# Minibinder design against holo-[acyl-carrier-protein] synthase

Target, holo-[acyl-carrier-protein] synthase: MIHGIGIDIVDIRKIKKIITHSGDKLATRILSKSEWKIYKNKKHPVHFLAKRFAAKEAVSKAFGTGINQGVTFNQIEIFNDKLGKPMLHLFSCTALLANKLSLKKMHITLSDTNSYACAFVILER

Starting binder: MDKIVELLKKNGFKDAKIEKQVSKDKARYGAKIEIKGDTVRVFLLVNTKTNEIESMFIIAKERENAEKVAKKLLKIFKQ

Here is the predicted structure of the unmutated complex.
Amino acid sequence: MIHGIGIDIVDIRKIKKIITHSGDKLATRILSKSEWKIYKNKKHPVHFLAKRFAAKEAVSKAFGTGINQGVTFNQIEIFNDKLGKPMLHLFSCTALLANKLSLKKMHITLSDTNSYACAFVILER
Amino acid sequence: MDKIVELLKKNGFKDAKIEKQVSKDKARYGAKIEIKGDTVRVFLLVNTKTNEIESMFIIAKERENAEKVAKKLLKIFKQ
Repeated sequence: MIHGIGIDIVDIRKIKKIITHSGDKLATRILSKSEWKIYKNKKHPVHFLAKRFAAKEAVSKAFGTGINQGVTFNQIEIFNDKLGKPMLHLFSCTALLANKLSLKKMHITLSDTNSYACAFVILER
Repeated sequence: MDKIVELLKKNGFKDAKIEKQVSKDKARYGAKIEIKGDTVRVFLLVNTKTNEIESMFIIAKERENAEKVAKKLLKIFKQ
């Protein structure tokens, strides 16, 4: 059963401006510890961050109302294993919300151009 | 009895069951495991012909526990 659906589109140039102005402050707010290690080693870190920002915004929208109670983007961890298979982790307050909603699957797909990152999320019970 | 359910139970996972048969050779499995007072819930998409995890969804109180459980699952499935 679908609990919710979310989509988000992020202007990569806007992310680049934020990094230029504030360094890695945005990344530390958005990324988990494991994602941070990936980000710091990325050839194109701005695109990586933009995709994660879009993905976590889409996740937030898919959760719907009541999501702001201590839920932060670094409580959502999105990465792929060495074979490109998706690994999705939820922690802390986001894990509590996911358990309350009886979530069993999070579908995430990401796409980007040179200028925009897009994410689409479906949450299933 | 499903072999992947038994594999999960053998390795300390509780309530291991098939959540959904997705196709002939793919099923989603659910289970939980206790680590340091944290009840970690796992949902795996598994190719049942190859016994490979195709996706992993983990819900844990502590990030470190989710990481430990993910590594444990990959080791159990020899990935």

All structures and binding outcomes described here were predicted by computation, and none was measured in an assay.

## The binder's fourth strand and the loop after it

The first candidate carried K61E, at a binder loop lysine whose backbone hydrogen-bonded to that of target Ser92. It scored below the starting design, which remained the parent. Glu61 kept the same bond, so the contacts did not explain the loss.

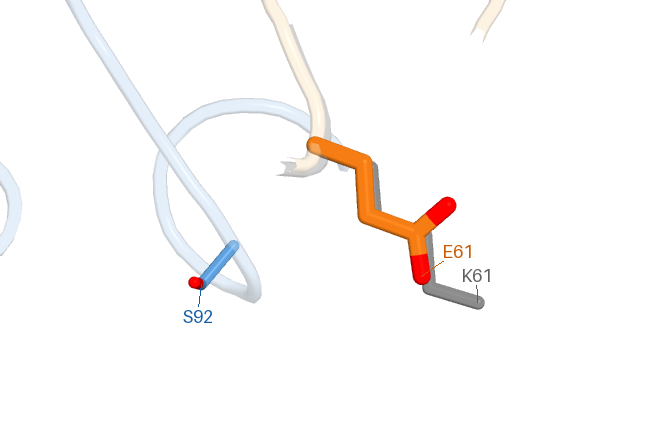
K61E beside target Ser92, with the old side chain in gray, the new one in orange and target residues in blue. In every panel, a dashed line is a polar contact in that particular model; a bond that most other predictions lack is treated as absent in the text.

F57N and K61I came together, changing that lysine and binder Phe57, which lay against target Leu88, Leu90 and the stretch from Leu103 to Met106. The pair was predicted to bind far worse, and no reliable complex emerged. A small polar asparagine probably suited this largely nonpolar patch poorly, though its effect was not isolated.

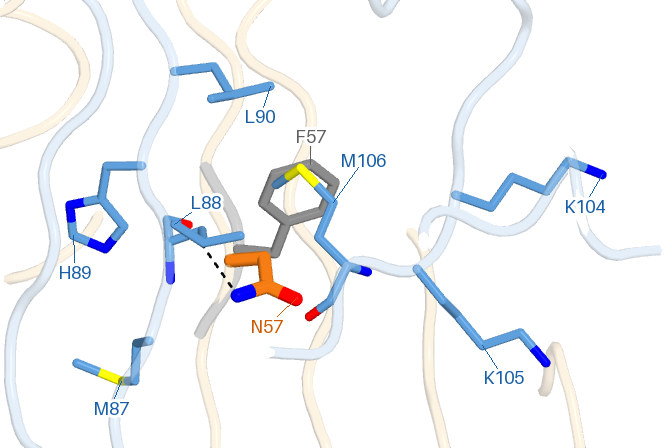
F57N among target Leu88, Leu90, Lys104, Lys105 and Met106.

## The binder's first and fourth strands

K20E reversed the charge of a first-strand lysine that had no lasting contact with the target. The replacement was expected to help, and this candidate became the parent. Glu20 formed a salt bridge with target Lys105, so pairing opposite charges was the likely benefit.

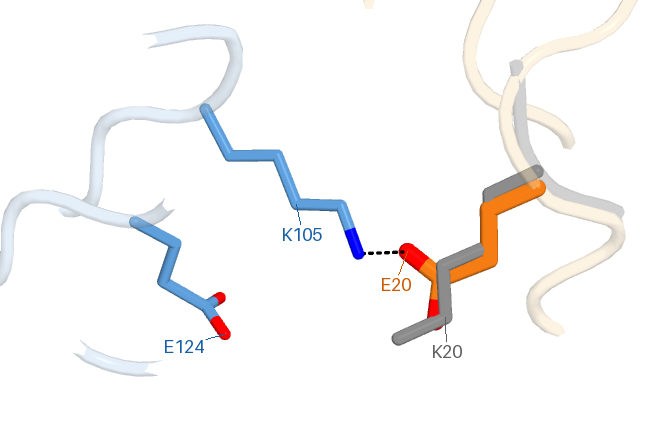
K20E with target Lys105 and Glu124.

F57S, I58V and I59E altered the fourth strand, where Phe57 covered the nonpolar patch, Ile58 paired with the backbone of target Leu88 and Leu90, and Ile59 touched target Ala95 and Ala98. The candidate scored far below the parent and could not be placed with confidence. Putting polar side chains against two nonpolar surfaces was a plausible cause.

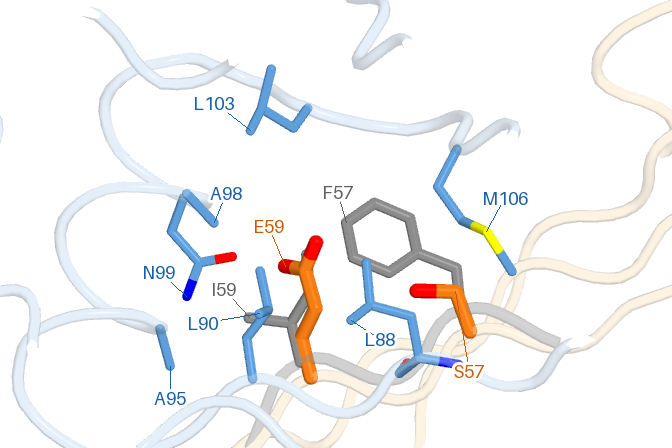
F57S and I59E laid onto the parent's pose, near target Leu88, Leu90, Ala95 and Ala98.

## The binder's second helix and nearby strands

Binder Arg63 rested against target Lys33, Glu77 and Phe91 and hydrogen-bonded to Ser34. With R63K, the design was predicted to bind worse. Lys63 retained only Phe91, and binder Glu67 now sat near the like-charged target Glu77. Positive charge alone apparently could not stand in for arginine's broad, hydrogen-bonding tip.

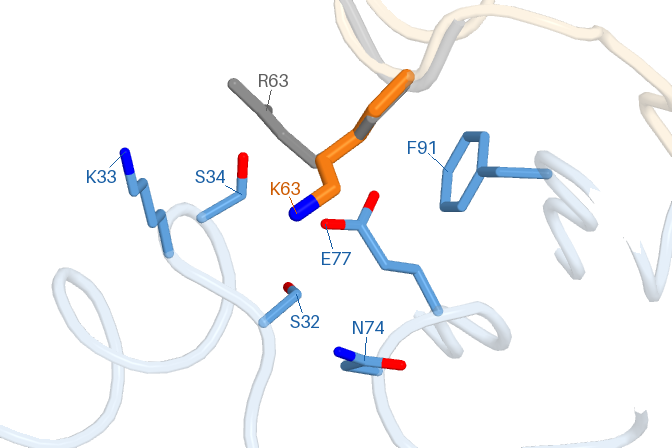
R63K with target Lys33, Ser34, Glu77 and Phe91.

Another candidate combined R63K with R28K and E34K in the second strand, where Arg28 touched target Lys105 and Glu34 had no regular partner. It scored far below the parent. Lys28 gained a hydrogen bond to target His107 and Lys63 a salt bridge to target Glu77, but position 63 lost Lys33 and Ser34, and binder Glu67 again approached Glu77. The drop exceeded that of R63K alone, suggesting a further cost from one or both second-strand replacements.

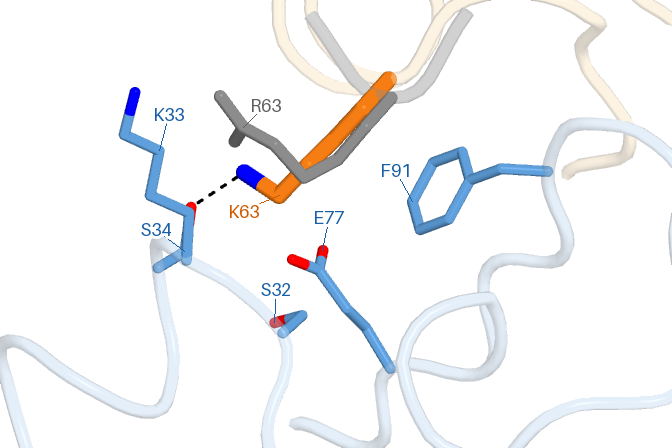
R63K near target Ser32, Lys33, Ser34, Glu77 and Phe91.

I53V and A70S changed two marginal contacts: binder Ile53 grazed target Lys85, and Ala70 just reached target His89. Together they were expected to help, and both passed into the parent. Val53 stayed peripheral, while Ser70 hydrogen-bonded to His89. That bond offered a likely explanation, although neither replacement was tried alone.

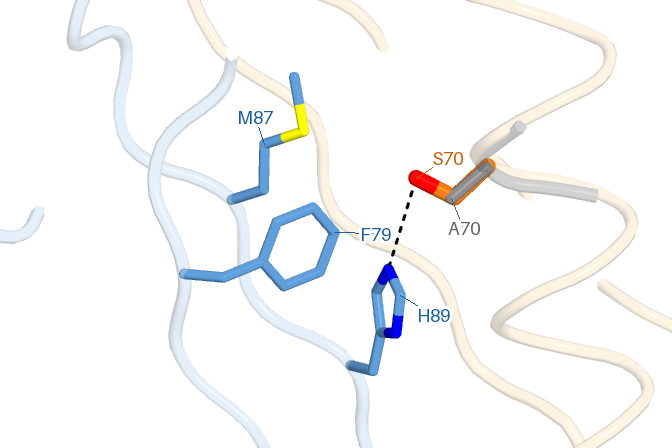
A70S with target Phe79, Met87 and His89.

## The surface around target Met106

F57I put a branched aliphatic side chain where the binder's ring had spanned target Leu88, Leu90 and Leu103 through Met106. The candidate was predicted to bind worse. Ile57 held Leu88, Lys105 and Met106 but lost Leu90, Leu103 and Lys104, suggesting that shape and reach mattered as well as hydrophobicity.

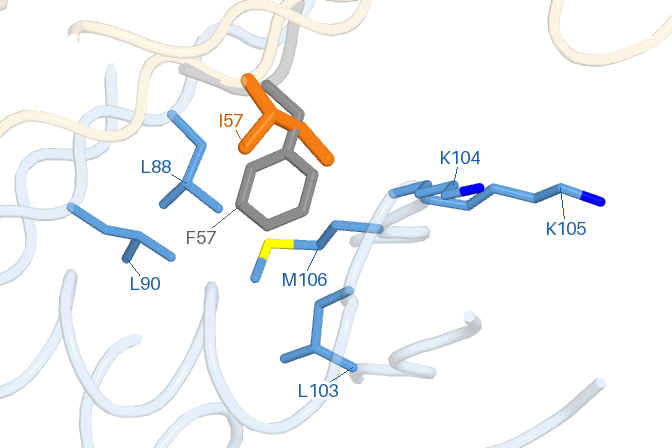
F57I among target Leu88, Leu90 and Leu103 through Met106.

S55W enlarged a binder serine that only brushed target Pro86 and Met106. It scored below the parent. Trp55 lay against target Pro86 and Lys105, so the added contact did not account for the result; the bulky ring may have been awkward to accommodate beside the paired strands.

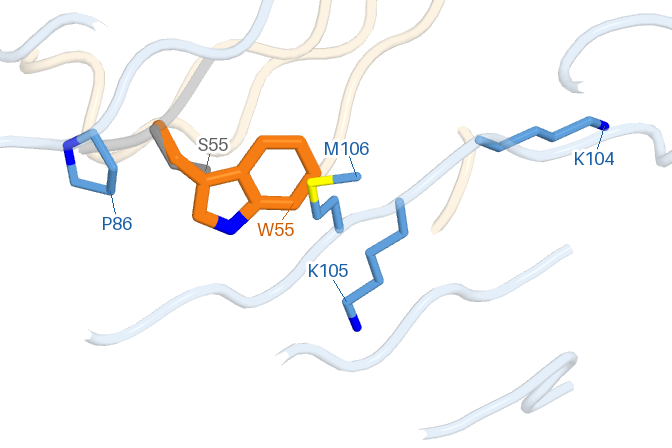
S55W with target Pro86, Lys104, Lys105 and Met106.

## The surface around target His89 and Phe91

K61L, R63K and S70E were combined at binder positions that had hydrogen-bonded to target Ser92, Ser34 and His89, respectively. The set was expected to hurt greatly. Leu61 kept its backbone bond and reached target Leu96, but Lys63 touched only Phe91, and Glu70 met His89 without a hydrogen bond. The lost polar contacts probably outweighed the new packing.

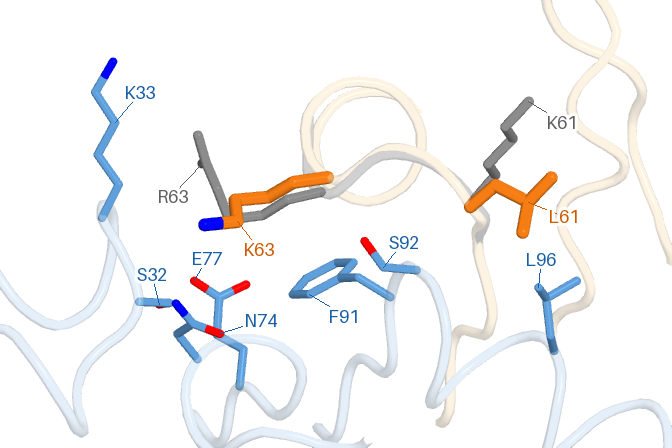
R63K and K61L with target Lys33, Glu77, Phe91, Ser92 and Leu96.

The next candidate carried R41L, I58V and R63F. Binder Arg41 had skimmed target Asn99, Ile58 had leaned on His89, and Arg63 had linked Lys33, Ser34, Glu77 and Phe91. It was predicted to bind far worse. Leu41 and Val58 preserved their contacts, whereas Phe63 lost Glu77 and the hydrogen bond to Ser34. Those losses may have been responsible, despite a new salt bridge between binder Glu64 and target Lys33.

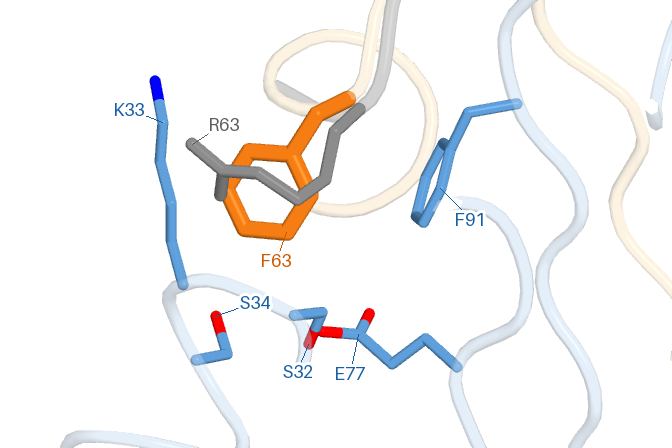
R63F beside target Lys33, Ser34, Glu77 and Phe91.

E20Y and A66L replaced the glutamate paired with target Lys105 and a helix alanine lying against target His89. This candidate scored far below the parent, and its binding geometry was uncertain. Loss of the salt bridge, crowding by leucine, or both could have been the reason.

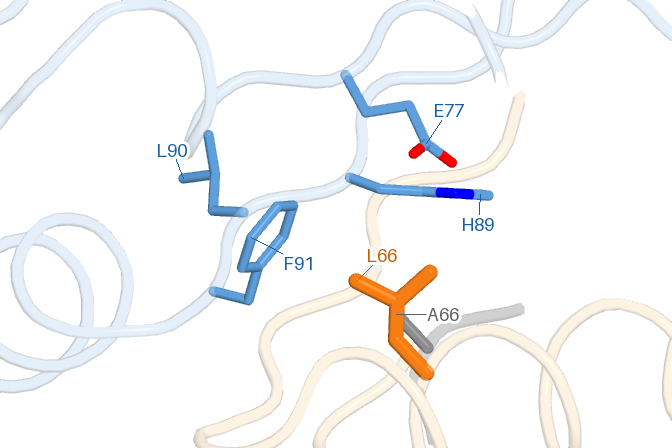
A66L with target Glu77, His89, Leu90 and Phe91.

## The binder's sheet and target Lys104 and Lys105

E19W, R28L and K61N came as a set. Binder Glu19 had formed a salt bridge with target Lys104, Arg28 had sat against the like-charged Lys105, and Lys61 had bonded to the Ser92 backbone. The set was expected to hurt. Trp19 and Leu28 still touched their respective lysines and Asn61 held Ser92, leaving the missing salt bridge as a plausible cost.

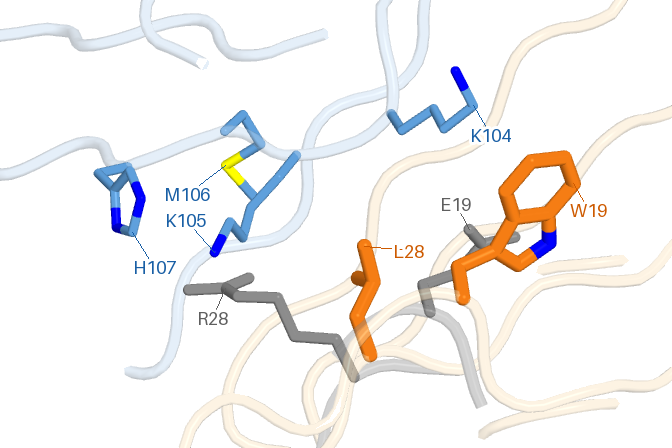
R28L and E19W with target Lys104 through His107.

F57L, I58M and R63L changed the binder's ring on the nonpolar patch, its neighbor on target His89, and the arginine bonded to target Ser34. The candidate was predicted to bind far worse. Leu57 lost only Leu103 and Met58 kept its contacts, but Leu63 gave up Lys33 and Ser34. Binder Met56 also lost a backbone bond to target Pro86. Given the earlier candidates, removing Arg63 probably contributed.

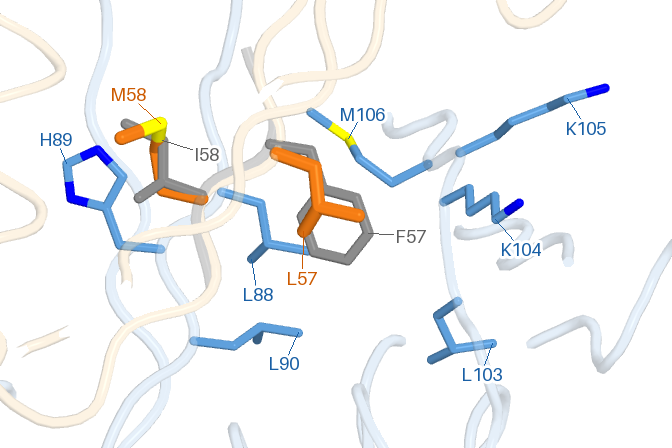
F57L and I58M with target Leu88, His89, Leu90 and Leu103 through Met106.

R28L, L45I and F57L followed. Binder Arg28 had adjoined target Lys105, Leu45 had made no persistent contact, and Phe57 had covered the nonpolar patch. This candidate scored above the parent and took its place. Leu28 lay along target Lys104 and Lys105, Ile45 reached Lys105, and Leu57 held Leu88, Leu90, Lys104 and Met106. Binder Ser55 gained a hydrogen bond to the Met106 backbone, although other contacts lapsed, including the bond from Arg63 to target Ser34. Relief of charge repulsion and better packing along the lysine stems may have helped, but no single replacement could be credited.

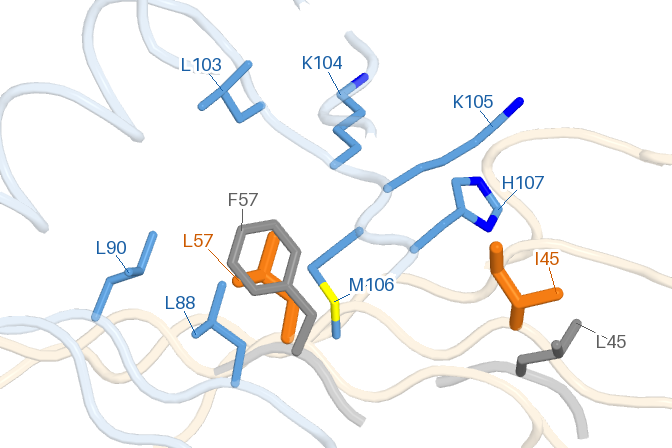
F57L and L45I among target Leu88, Leu90, Lys104, Lys105 and Met106.

## The binder's second helix and flanking segments

R63M and A66E replaced the arginine, now salt-bridged to target Glu77, and the alanine against target His89. The pair was expected to hurt severely and yielded no dependable pose. Removing a positive charge while adding a negative one near Glu77 may have been unfavorable, as may the extra bulk at position 66.

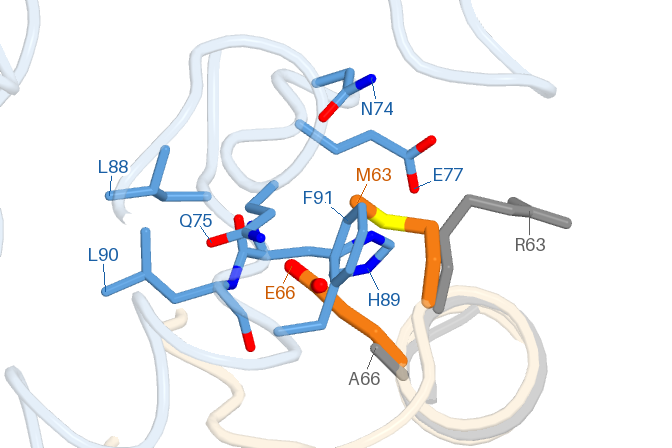
R63M and A66E laid onto the parent's pose, near target Glu77, His89 and Phe91.

R63W came with Q79N, which shortened the binder's terminal glutamine, a hydrogen-bond partner of target Asp81 and the Lys82 backbone. The candidate scored far below the parent. Trp63 touched target Lys33, Ser34 and Phe91 but lost the Glu77 salt bridge, while Asn79 had no stable contact and binder Leu74 left Asp81. Losses at both ends of the helix probably added up.

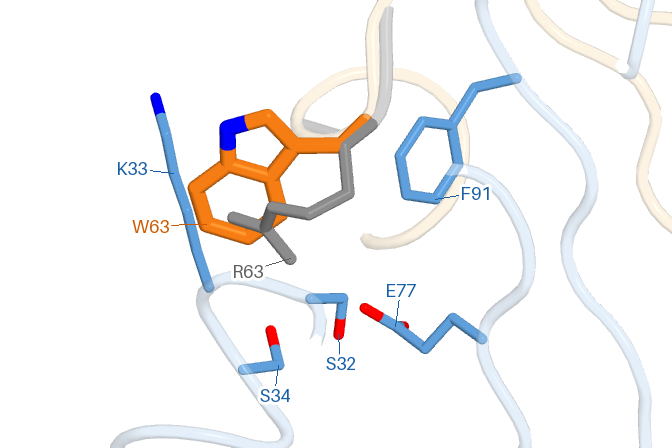
R63W with target Lys33, Ser34, Glu77 and Phe91.

A60G removed the methyl group from a binder alanine whose backbone bonded to target Leu90 and Ser92. It was predicted to bind worse, and the parent was kept. Gly60 retained only the Leu90 bond, perhaps because glycine's flexibility loosened the end of the strand.

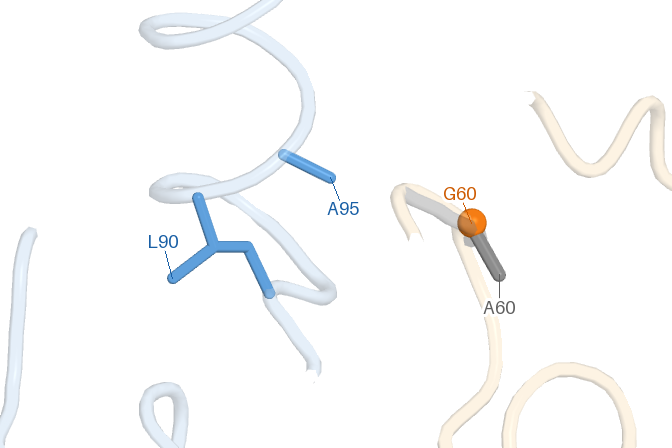
A60G with target Leu90 and Ala95.

## The interface as a whole

The best design carried K20E, R28L, L45I, I53V, F57L and A70S. It was predicted to bind far better than the start, with a confidently modelled interface.

Final binder: MDKIVELLKKNGFKDAKIEEQVSKDKALYGAKIEIKGDTVRVFLIVNTKTNEVESMLIIAKERENAEKVSKKLLKIFKQ

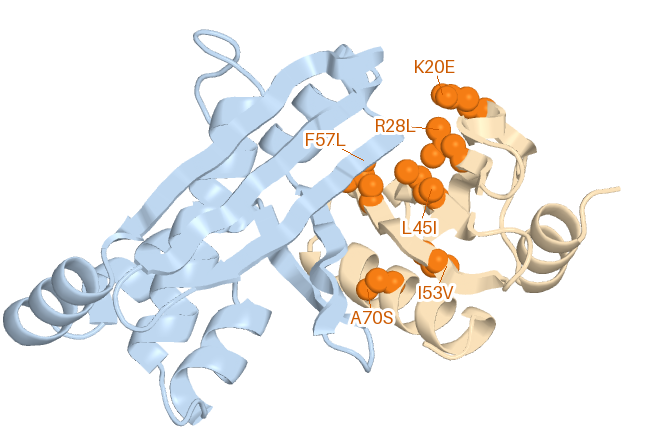
The final complex, with the target in pale blue, the binder in pale orange and side chains that differ from the start as orange spheres.

The predictions favored a binder whose residues 56 to 61 paired through the backbone with target Leu88, Leu90 and Ser92, with alanine over glycine at 60 and serine over tryptophan at 55. Position 57 suited phenylalanine or, alongside the other sheet replacements, leucine; both reached target Leu90, which isoleucine missed. Target Lys104 and Lys105 were best met by binder glutamates at 19 and 20 for their charges, and nonpolar side chains at 28, 43 and 45 for their stems.

On the binder's helix and tail, the favored arrangement had Arg63 against target Lys33, Glu77 and Phe91, small Ala66 and hydrogen-bonding Ser70 at target His89, and Leu74 and Gln79 at target Asp81. Every candidate that replaced Arg63 or Lys61 scored below its parent. The predictions also argued against polar residues at 57 and 59 and larger ones at 66, though that evidence came only from combined replacements.